The binder covers a patch of an ABM domain-containing protein from Bacilli made up of a helix, the loop after it and a β-strand. It is a nanobody (VHH), whose CDR3 pairs backbone to backbone with that strand while CDR1, CDR2 and the framework meet the helix and loop.

Target sequence: MIRVDFLYKVKTSDLPQMMKKFEESIQAEFQSTPSNVKIEMAFYKENETTLISLNIYYNSEKDYELRTKFERSQQGWLNIWFKENDIFELVSQNVFFVQ

Starting binder: QVQLQESGGGLVQAGGSLRLSCAASGSISSIYMSGWYRQAPGKEREFVAGITWNGRTKYADSVKGRFTISRDNAKNTVYLQMNSLKPEDTAVYYCAVIDRKIRYGEVIYITLINYWGQGTQVTVSS

This is the structural model for those sequences.
């Protein structure tokens, strides 16, 4: 099992729009097999900035690769996450082996 | 643990109807999203219909106007009413849910867990 950890940074005033992106991302049309197992999200607000920890669990690195390929093949997914000059900064992305 | 059980599949002639059910049991927190998917032999699993916690629905273009997704929150059950069935609707139908848990405190913590059923066969004869 692996966990992919994403750390995002947004203006706190943009948090509602960021939450909408996450909600759109988990709609039924974006589910596939292989799927992720679990998603954990945590929010840290510090005045004008909010940090968002997004941890996604997969059974294997291969499942993560196949899932990512499926997601990026969907125009609706690209419209959510691959906009020019979007509201968020991806601060870091790390893969962990979970045992 | 959440378990999903699909039922209501079977053999039907073209033009007929079937109603699929997906009952969720076990340690359910709050079902955030439910969906139906199908997989025909030799094909990838495809989206059919989805319903979110607030009742909003989405359908694949191939089933719009023929299929209806609905739910019964008291029974933790989601349904797929399939009308005007065609031979190309022949597939194994799977349900999936996302269970959501929220913990409130100085840090808000959200957990989303994906569950899949084992599938039910729908066969539409010409």

All structures and changes in binding described here are computed predictions, not laboratory observations. Numbering runs sequentially along each chain, without an antibody scheme, and residues are the binder's unless marked as the target's. Each candidate is built on, and compared with, the current lead, initially the starting binder.

Could you tell me whether K58T/I108Y/T111Y makes this a weaker binder?

Result: Yes, a far weaker one, by prediction. In CDR2, threonine gives up the salt bridge between K58 and target E29. In CDR3, Y108 keeps its hold on target F43, while position 111 shifts from target K38 to E40. The lost charge pair is a plausible cost, though the three substitutions cannot be separated.

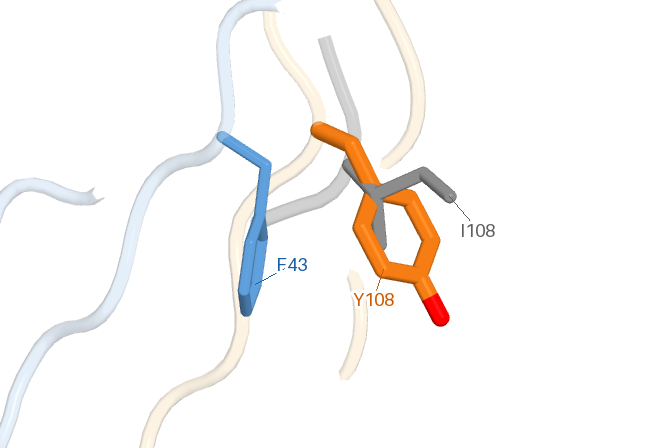
I108Y beside target F43, with the old side chain gray, the new one orange and the target residue blue. Only one of the repeated predictions is pictured each time, with dashes for its possible hydrogen bonds; a bond that most other predictions lack is treated as absent in the text.

Does Y32D favour or disfavour binding?

Result: It is predicted to do neither, and the current lead stays. Aspartate at this CDR1 position rests against I26 of the target helix, as tyrosine does. M33 gains contact with target Q27 while L112 loses target I26. The aromatic ring appears dispensable.

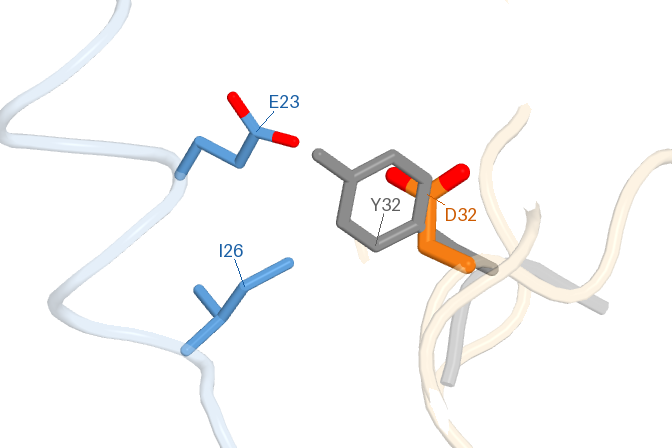
Y32D with target E23 and I26.

Suppose I introduce G50Q/I98E/I108G. What happens to binding?

Result: Predicted binding decreases sharply. Beforehand, G50 in CDR2 grazes target A28, I98 in CDR3 lies near target I26 and Q31, and I108 sits against target F43. The candidate cannot be placed reliably on the target, so no new contacts explain the loss.

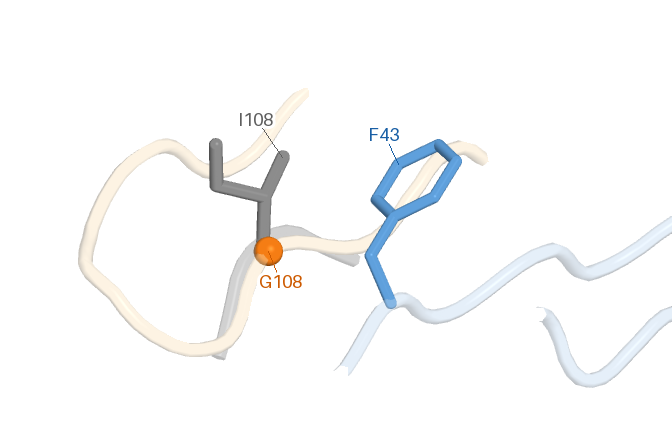
I108G with target F43.

What happens to binding if we go with Y32S?

Result: It improves in the model, and this candidate becomes the current lead. Serine only brushes target I26, where tyrosine presses against it, but M33 now reaches target Q27 and V107 meets target A42. A small residue may let its neighbours settle; with aspartate, a negative charge near target E23 could cancel that benefit.

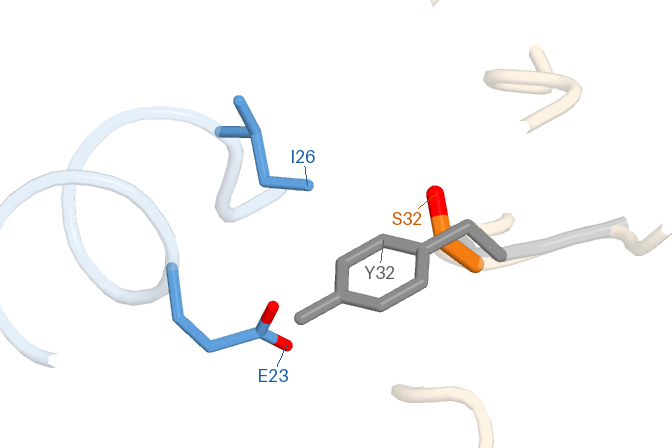
Y32S with target E23 and I26.

For binding, is G50F/Y109L/L112F an upgrade or a downgrade?

Result: A large predicted downgrade. In the current lead, Y109 and L112 lie along the target strand at its A42 and I39, and G50 is near target A28. Two new rings might crowd the interface, but no dependable bound structure emerges to show it.

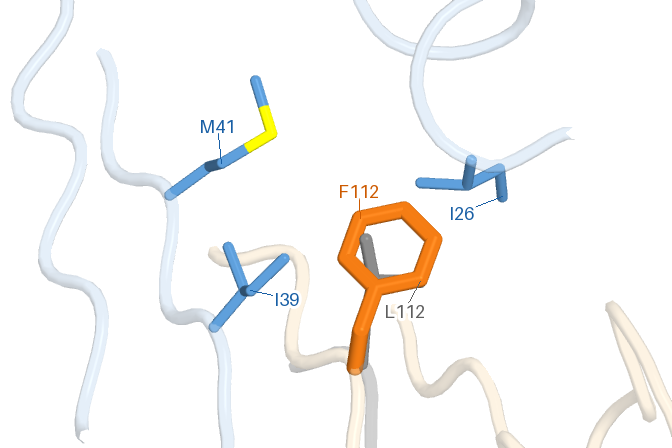
L112F with target I26, I39 and M41.

Does I108V/L112M/I113L bind less well than the current lead?

Result: No, it is expected to bind about as well, and it is not carried forward. M112 keeps the backbone hydrogen bond to target I39 and adds contact with target I26, L113 stays on target K38, and Y109 gains a hydrogen bond to target E40. Against that, positions 108, 114 and 116 lose hydrogen bonds to target F43, V37 and S35, respectively. Gains and losses seem to balance.

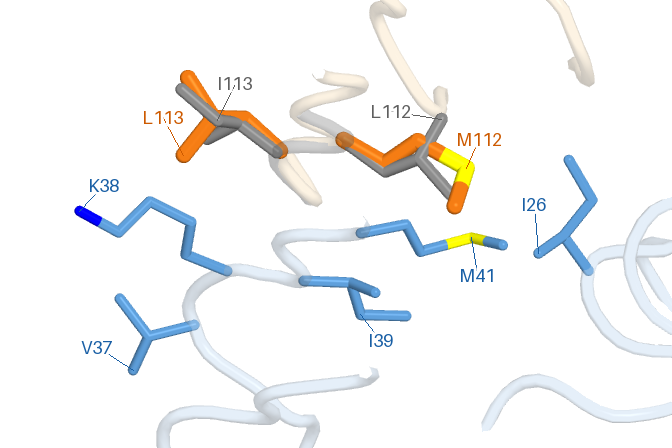
L112M/I113L with target I26, V37, K38, I39 and M41.

Might M33N/Y109R/I113D make this a weaker binder?

Result: Yes, much weaker in the model. M33 in CDR1 lies across target Q27, A28 and Q31, whereas N33 only skims the helix. R109 loses the tyrosine's contact with target A42. D113 still touches target K38 but forms no salt bridge, so it may bring the cost of a charge without the reward. No substitution can be singled out here.

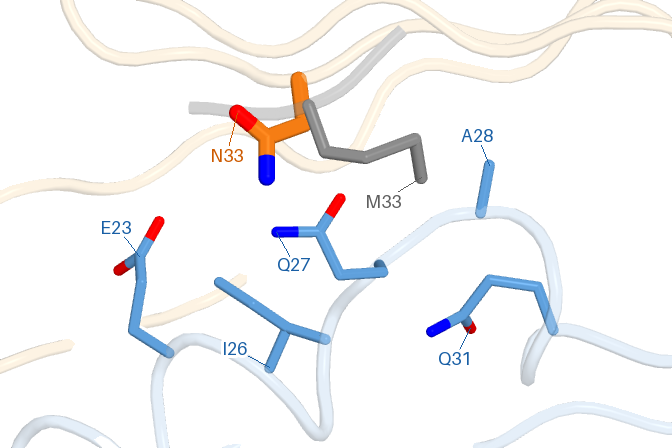
M33N with target E23, I26, Q27, A28 and Q31.

Would you say M33I/T111I/L112M favours or disfavours binding?

Result: It strongly disfavours predicted binding. I33 touches target I26, Q27 and A28, letting go of target Q31. I111 stays on target K38, M112 adds target I26, and V107 slips off target A42. These modest shifts do not explain so large a drop. Since L112M also appears in a neutral candidate, suspicion leans toward the isoleucines or the combination.

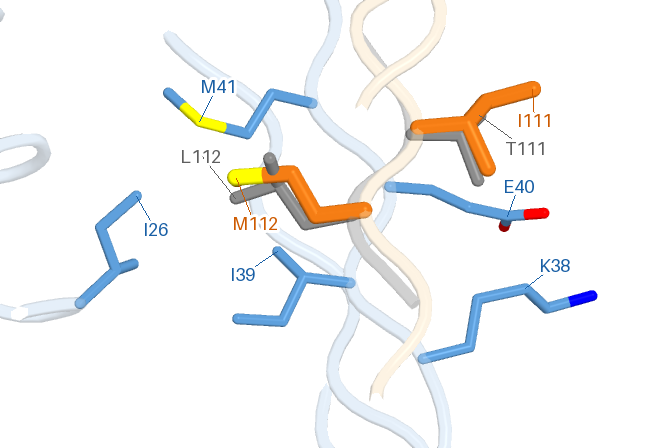
T111I/L112M with target I26, K38, I39, E40 and M41.

If I introduce Y109E, what happens to binding?

Result: Computed binding decreases. The tyrosine's contact with target A42 goes, and glutamate places a negative charge close to target E40. M33 also loses target Q31. Repulsion between the neighbouring acids is a likely cause, along with the lost packing.

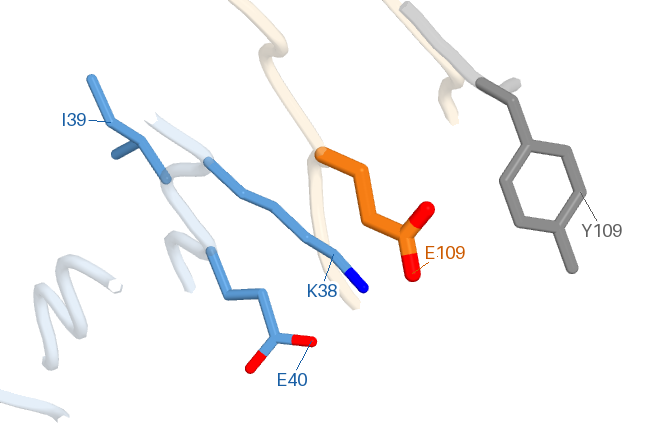
Y109E with target K38, I39 and E40, the old binder laid onto the new pose.

What becomes of binding if we go with K58Y/I108Y/I110F?

Result: It is predicted to get far weaker. The substitutions remove the lysine paired with target E29 and put rings where I108 and I110 bond to the backbone of target F43 and M41. The model finds no trustworthy arrangement for the complex, leaving the cause open. Both candidates that replace K58 also carry I108Y, so those effects remain entangled.

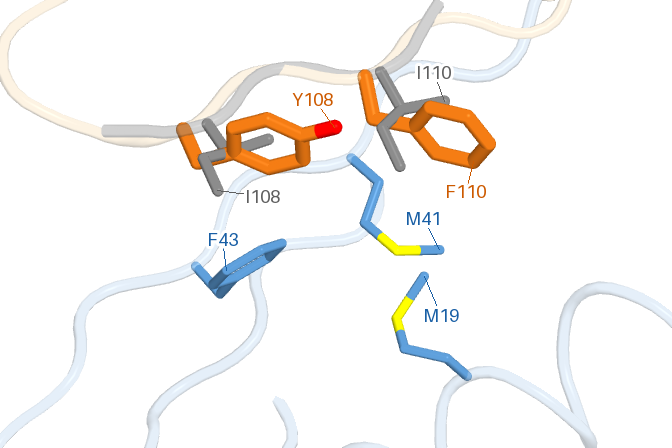
I108Y/I110F with target M19, M41 and F43.

Is T111V an upgrade or a downgrade for binding?

Result: Neither; the prediction is a sideways move, and threonine stays. Valine has nearly the same shape, keeps the contact with target K38 and also touches target E40. The hydroxyl at this CDR3 position seems to contribute little.

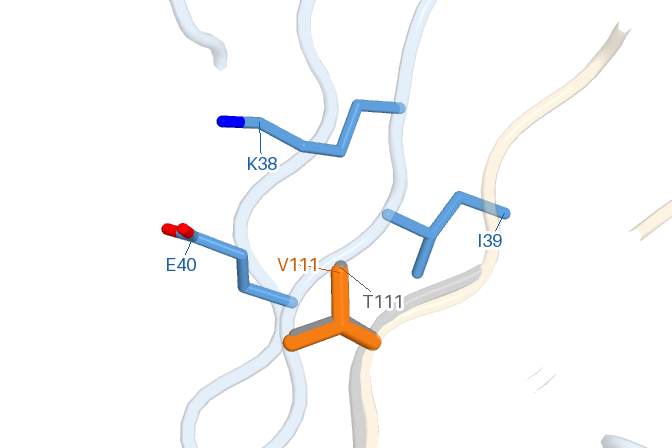
T111V with target K38, I39 and E40.

Does R100M bind the target less well than the current lead?

Result: No, about as well in the model, and arginine is retained. R100 in CDR3 only grazes target E23, while methionine finds no lasting partner and V107 loses target A42. In this setting the arginine apparently has little to give up.

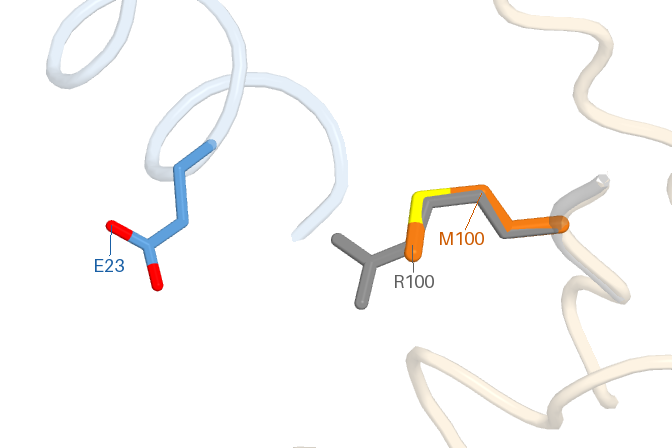
R100M with target E23.

Can you tell me if G35Y makes this a weaker binder?

Result: Yes, it is predicted to be far weaker. Glycine at this CDR1 position scarcely meets target A28. Tyrosine lies against target A28 and Q31 and hydrogen-bonds to the latter, but framework Y37 loses its contacts with both, including its hydrogen bond to the backbone of target A28. The new ring seems to displace a better-placed neighbour.

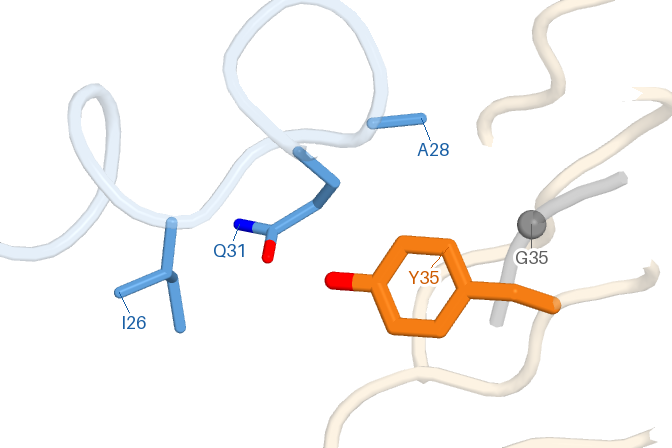
G35Y with target I26, A28 and Q31.

Is binding favoured or disfavoured by I108L?

Result: It is favoured in the model, and I108L joins Y32S in the current lead. Leucine keeps the backbone hydrogen bond to target F43 and adds packing against that residue, which isoleucine lacks once Y32S is present. Next door, V107 reaches target Y44. Moving the side chain's branch one carbon outward probably gives a better fit to the aromatic ring.

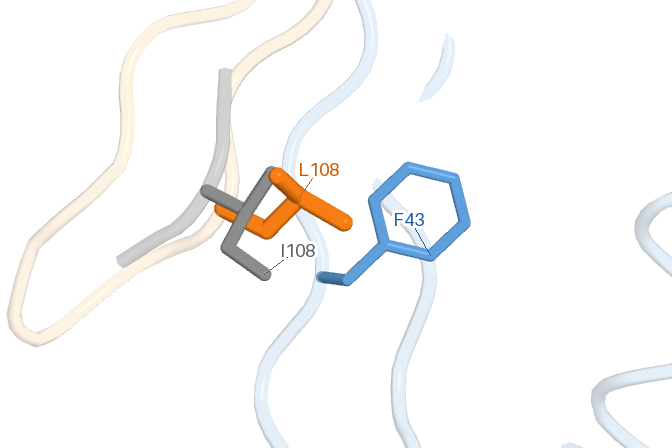
I108L with target F43.

Say I introduce I98L. What happens to binding?

Result: Modelled binding decreases. Both isomers touch target I26. With leucine, R100 gains a salt bridge to target E23, but V107 loses target Y44. A change in branching at the base of CDR3 may shift the loop, though the contacts do not clearly account for the net loss.

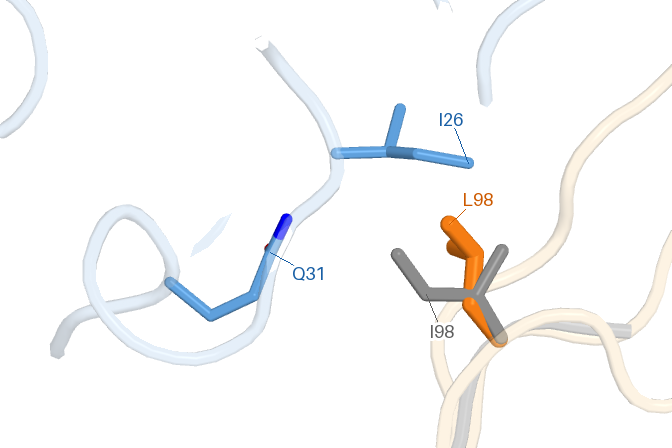
I98L with target I26 and Q31.

What happens to binding with W53R/R56S/I110N?

Result: It gets much weaker, by prediction. In CDR2, the hydrogen bond from W53 to target E23 disappears, as does the light touch of R56 on target Q27. N110 keeps the backbone bond to target M41 but loses isoleucine's packing on target M41 and F43, and V107 and T111 lose strand contacts too. A polar amide probably suits this greasy patch poorly, though the CDR2 substitutions may share the blame.

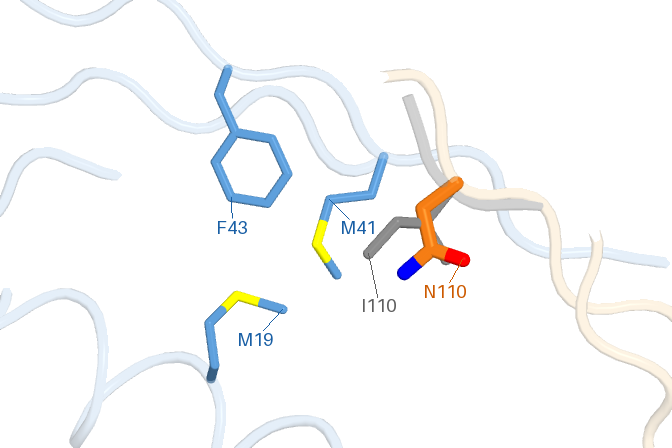
I110N with target M19, M41 and F43.

For binding to the target, is S32Y an upgrade or a downgrade?

Result: A predicted downgrade. The restored tyrosine rests on target E23 and I26 and hydrogen-bonds to the glutamate, where serine hardly touches the helix. Yet M33 loses target Q27. This mirrors Y32S, suggesting that bulk here costs more in the surrounding fit than its own contacts repay.

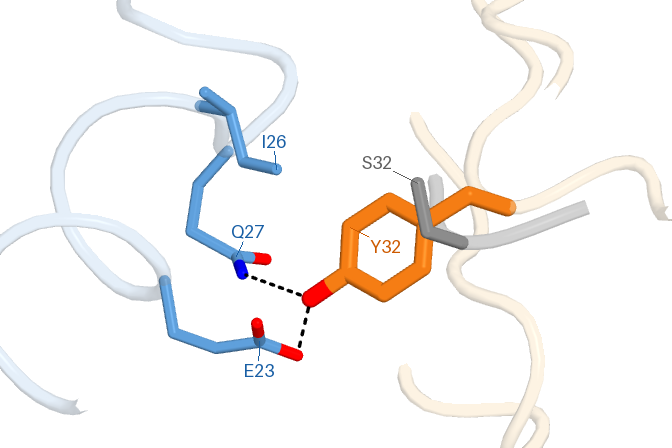
S32Y with target E23, I26 and Q27.

Does L112E bind less well than the current lead?

Result: Yes, far less well in the model. L112 sits against target I39 and bonds to its backbone. With glutamate, no reliable binding position is found. A reasonable inference is that a charge is costly to bury at this hydrophobic site.

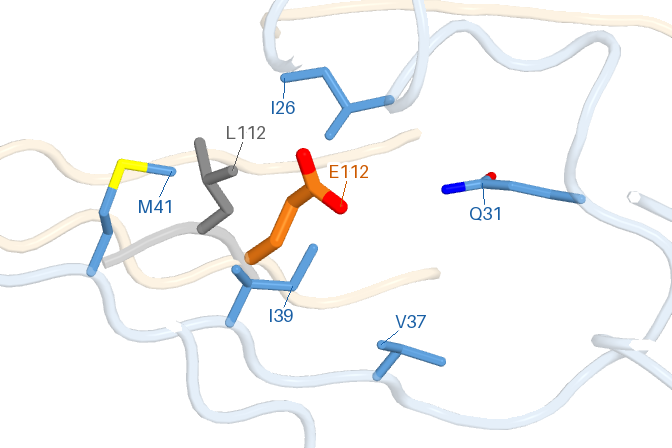
L112E with target I26, Q31, V37, I39 and M41.

Could you tell me whether M33N/Y109R/N114F makes this a weaker binder?

Result: Not weaker; it is predicted to be stronger, in fact, and becomes the current lead. In CDR3, F114 trades asparagine's hydrogen bonds to target N36 for packing against target Q31, N36, V37 and I39, keeping the backbone bond to target V37. N33 leaves the loop to hydrogen-bond with the backbone of target I26, and R109 holds the contact with target A42. R100 gains a salt bridge to target E23, and framework W116 reaches target Q31 and S32.

M33N/Y109R fares badly alongside I113D on an earlier lead, which hints that F114 helps or D113 hurts. No candidate isolates either, so credit belongs to the combination.

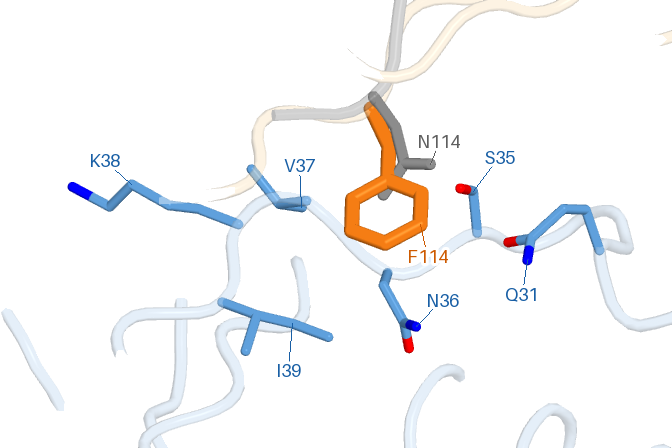
N114F with target Q31, S35, N36, V37, K38 and I39.

The best design overall carries Y32S/M33N/I108L/Y109R/N114F. It is predicted to bind far better than the starting binder, with a confidently modelled interface.

Final binder: QVQLQESGGGLVQAGGSLRLSCAASGSISSISNSGWYRQAPGKEREFVAGITWNGRTKYADSVKGRFTISRDNAKNTVYLQMNSLKPEDTAVYYCAVIDRKIRYGEVLRITLIFYWGQGTQVTVSS

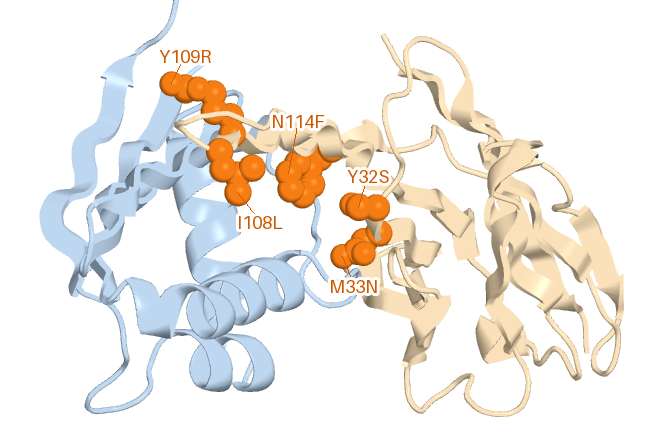
The whole final complex, with the target pale blue, the binder pale orange and side chains that differ from the start as orange spheres.

What does this target want from a binder?

The predictions favour a CDR3 that pairs with the target strand, with backbone hydrogen bonds from positions 108, 110, 112 and 114 to target F43, M41, I39 and V37. Hydrophobic side chains suit this row: leucine at 108, isoleucine at 110, leucine or perhaps methionine at 112, and phenylalanine at 114, at least together with N33 and R109. Position 111 accepts threonine or valine.

Against the helix and loop, they favour a small neutral residue at 32, isoleucine over leucine at 98, and glycine at 35, which appears to leave Y37 room to reach target A28. The best design also pairs K58 with target E29, and W53 and R100 with target E23, though the separate worth of these interactions is not established.

They disfavour glutamate at 109 or 112 and tyrosine at 32 or 35. Bulk at 50, rings at 108, 110 or 112, asparagine at 110 and aspartate at 113 are suspect too, but appear only in combinations. In these models, a new contact is worth little if it costs the neighbouring residues their fit.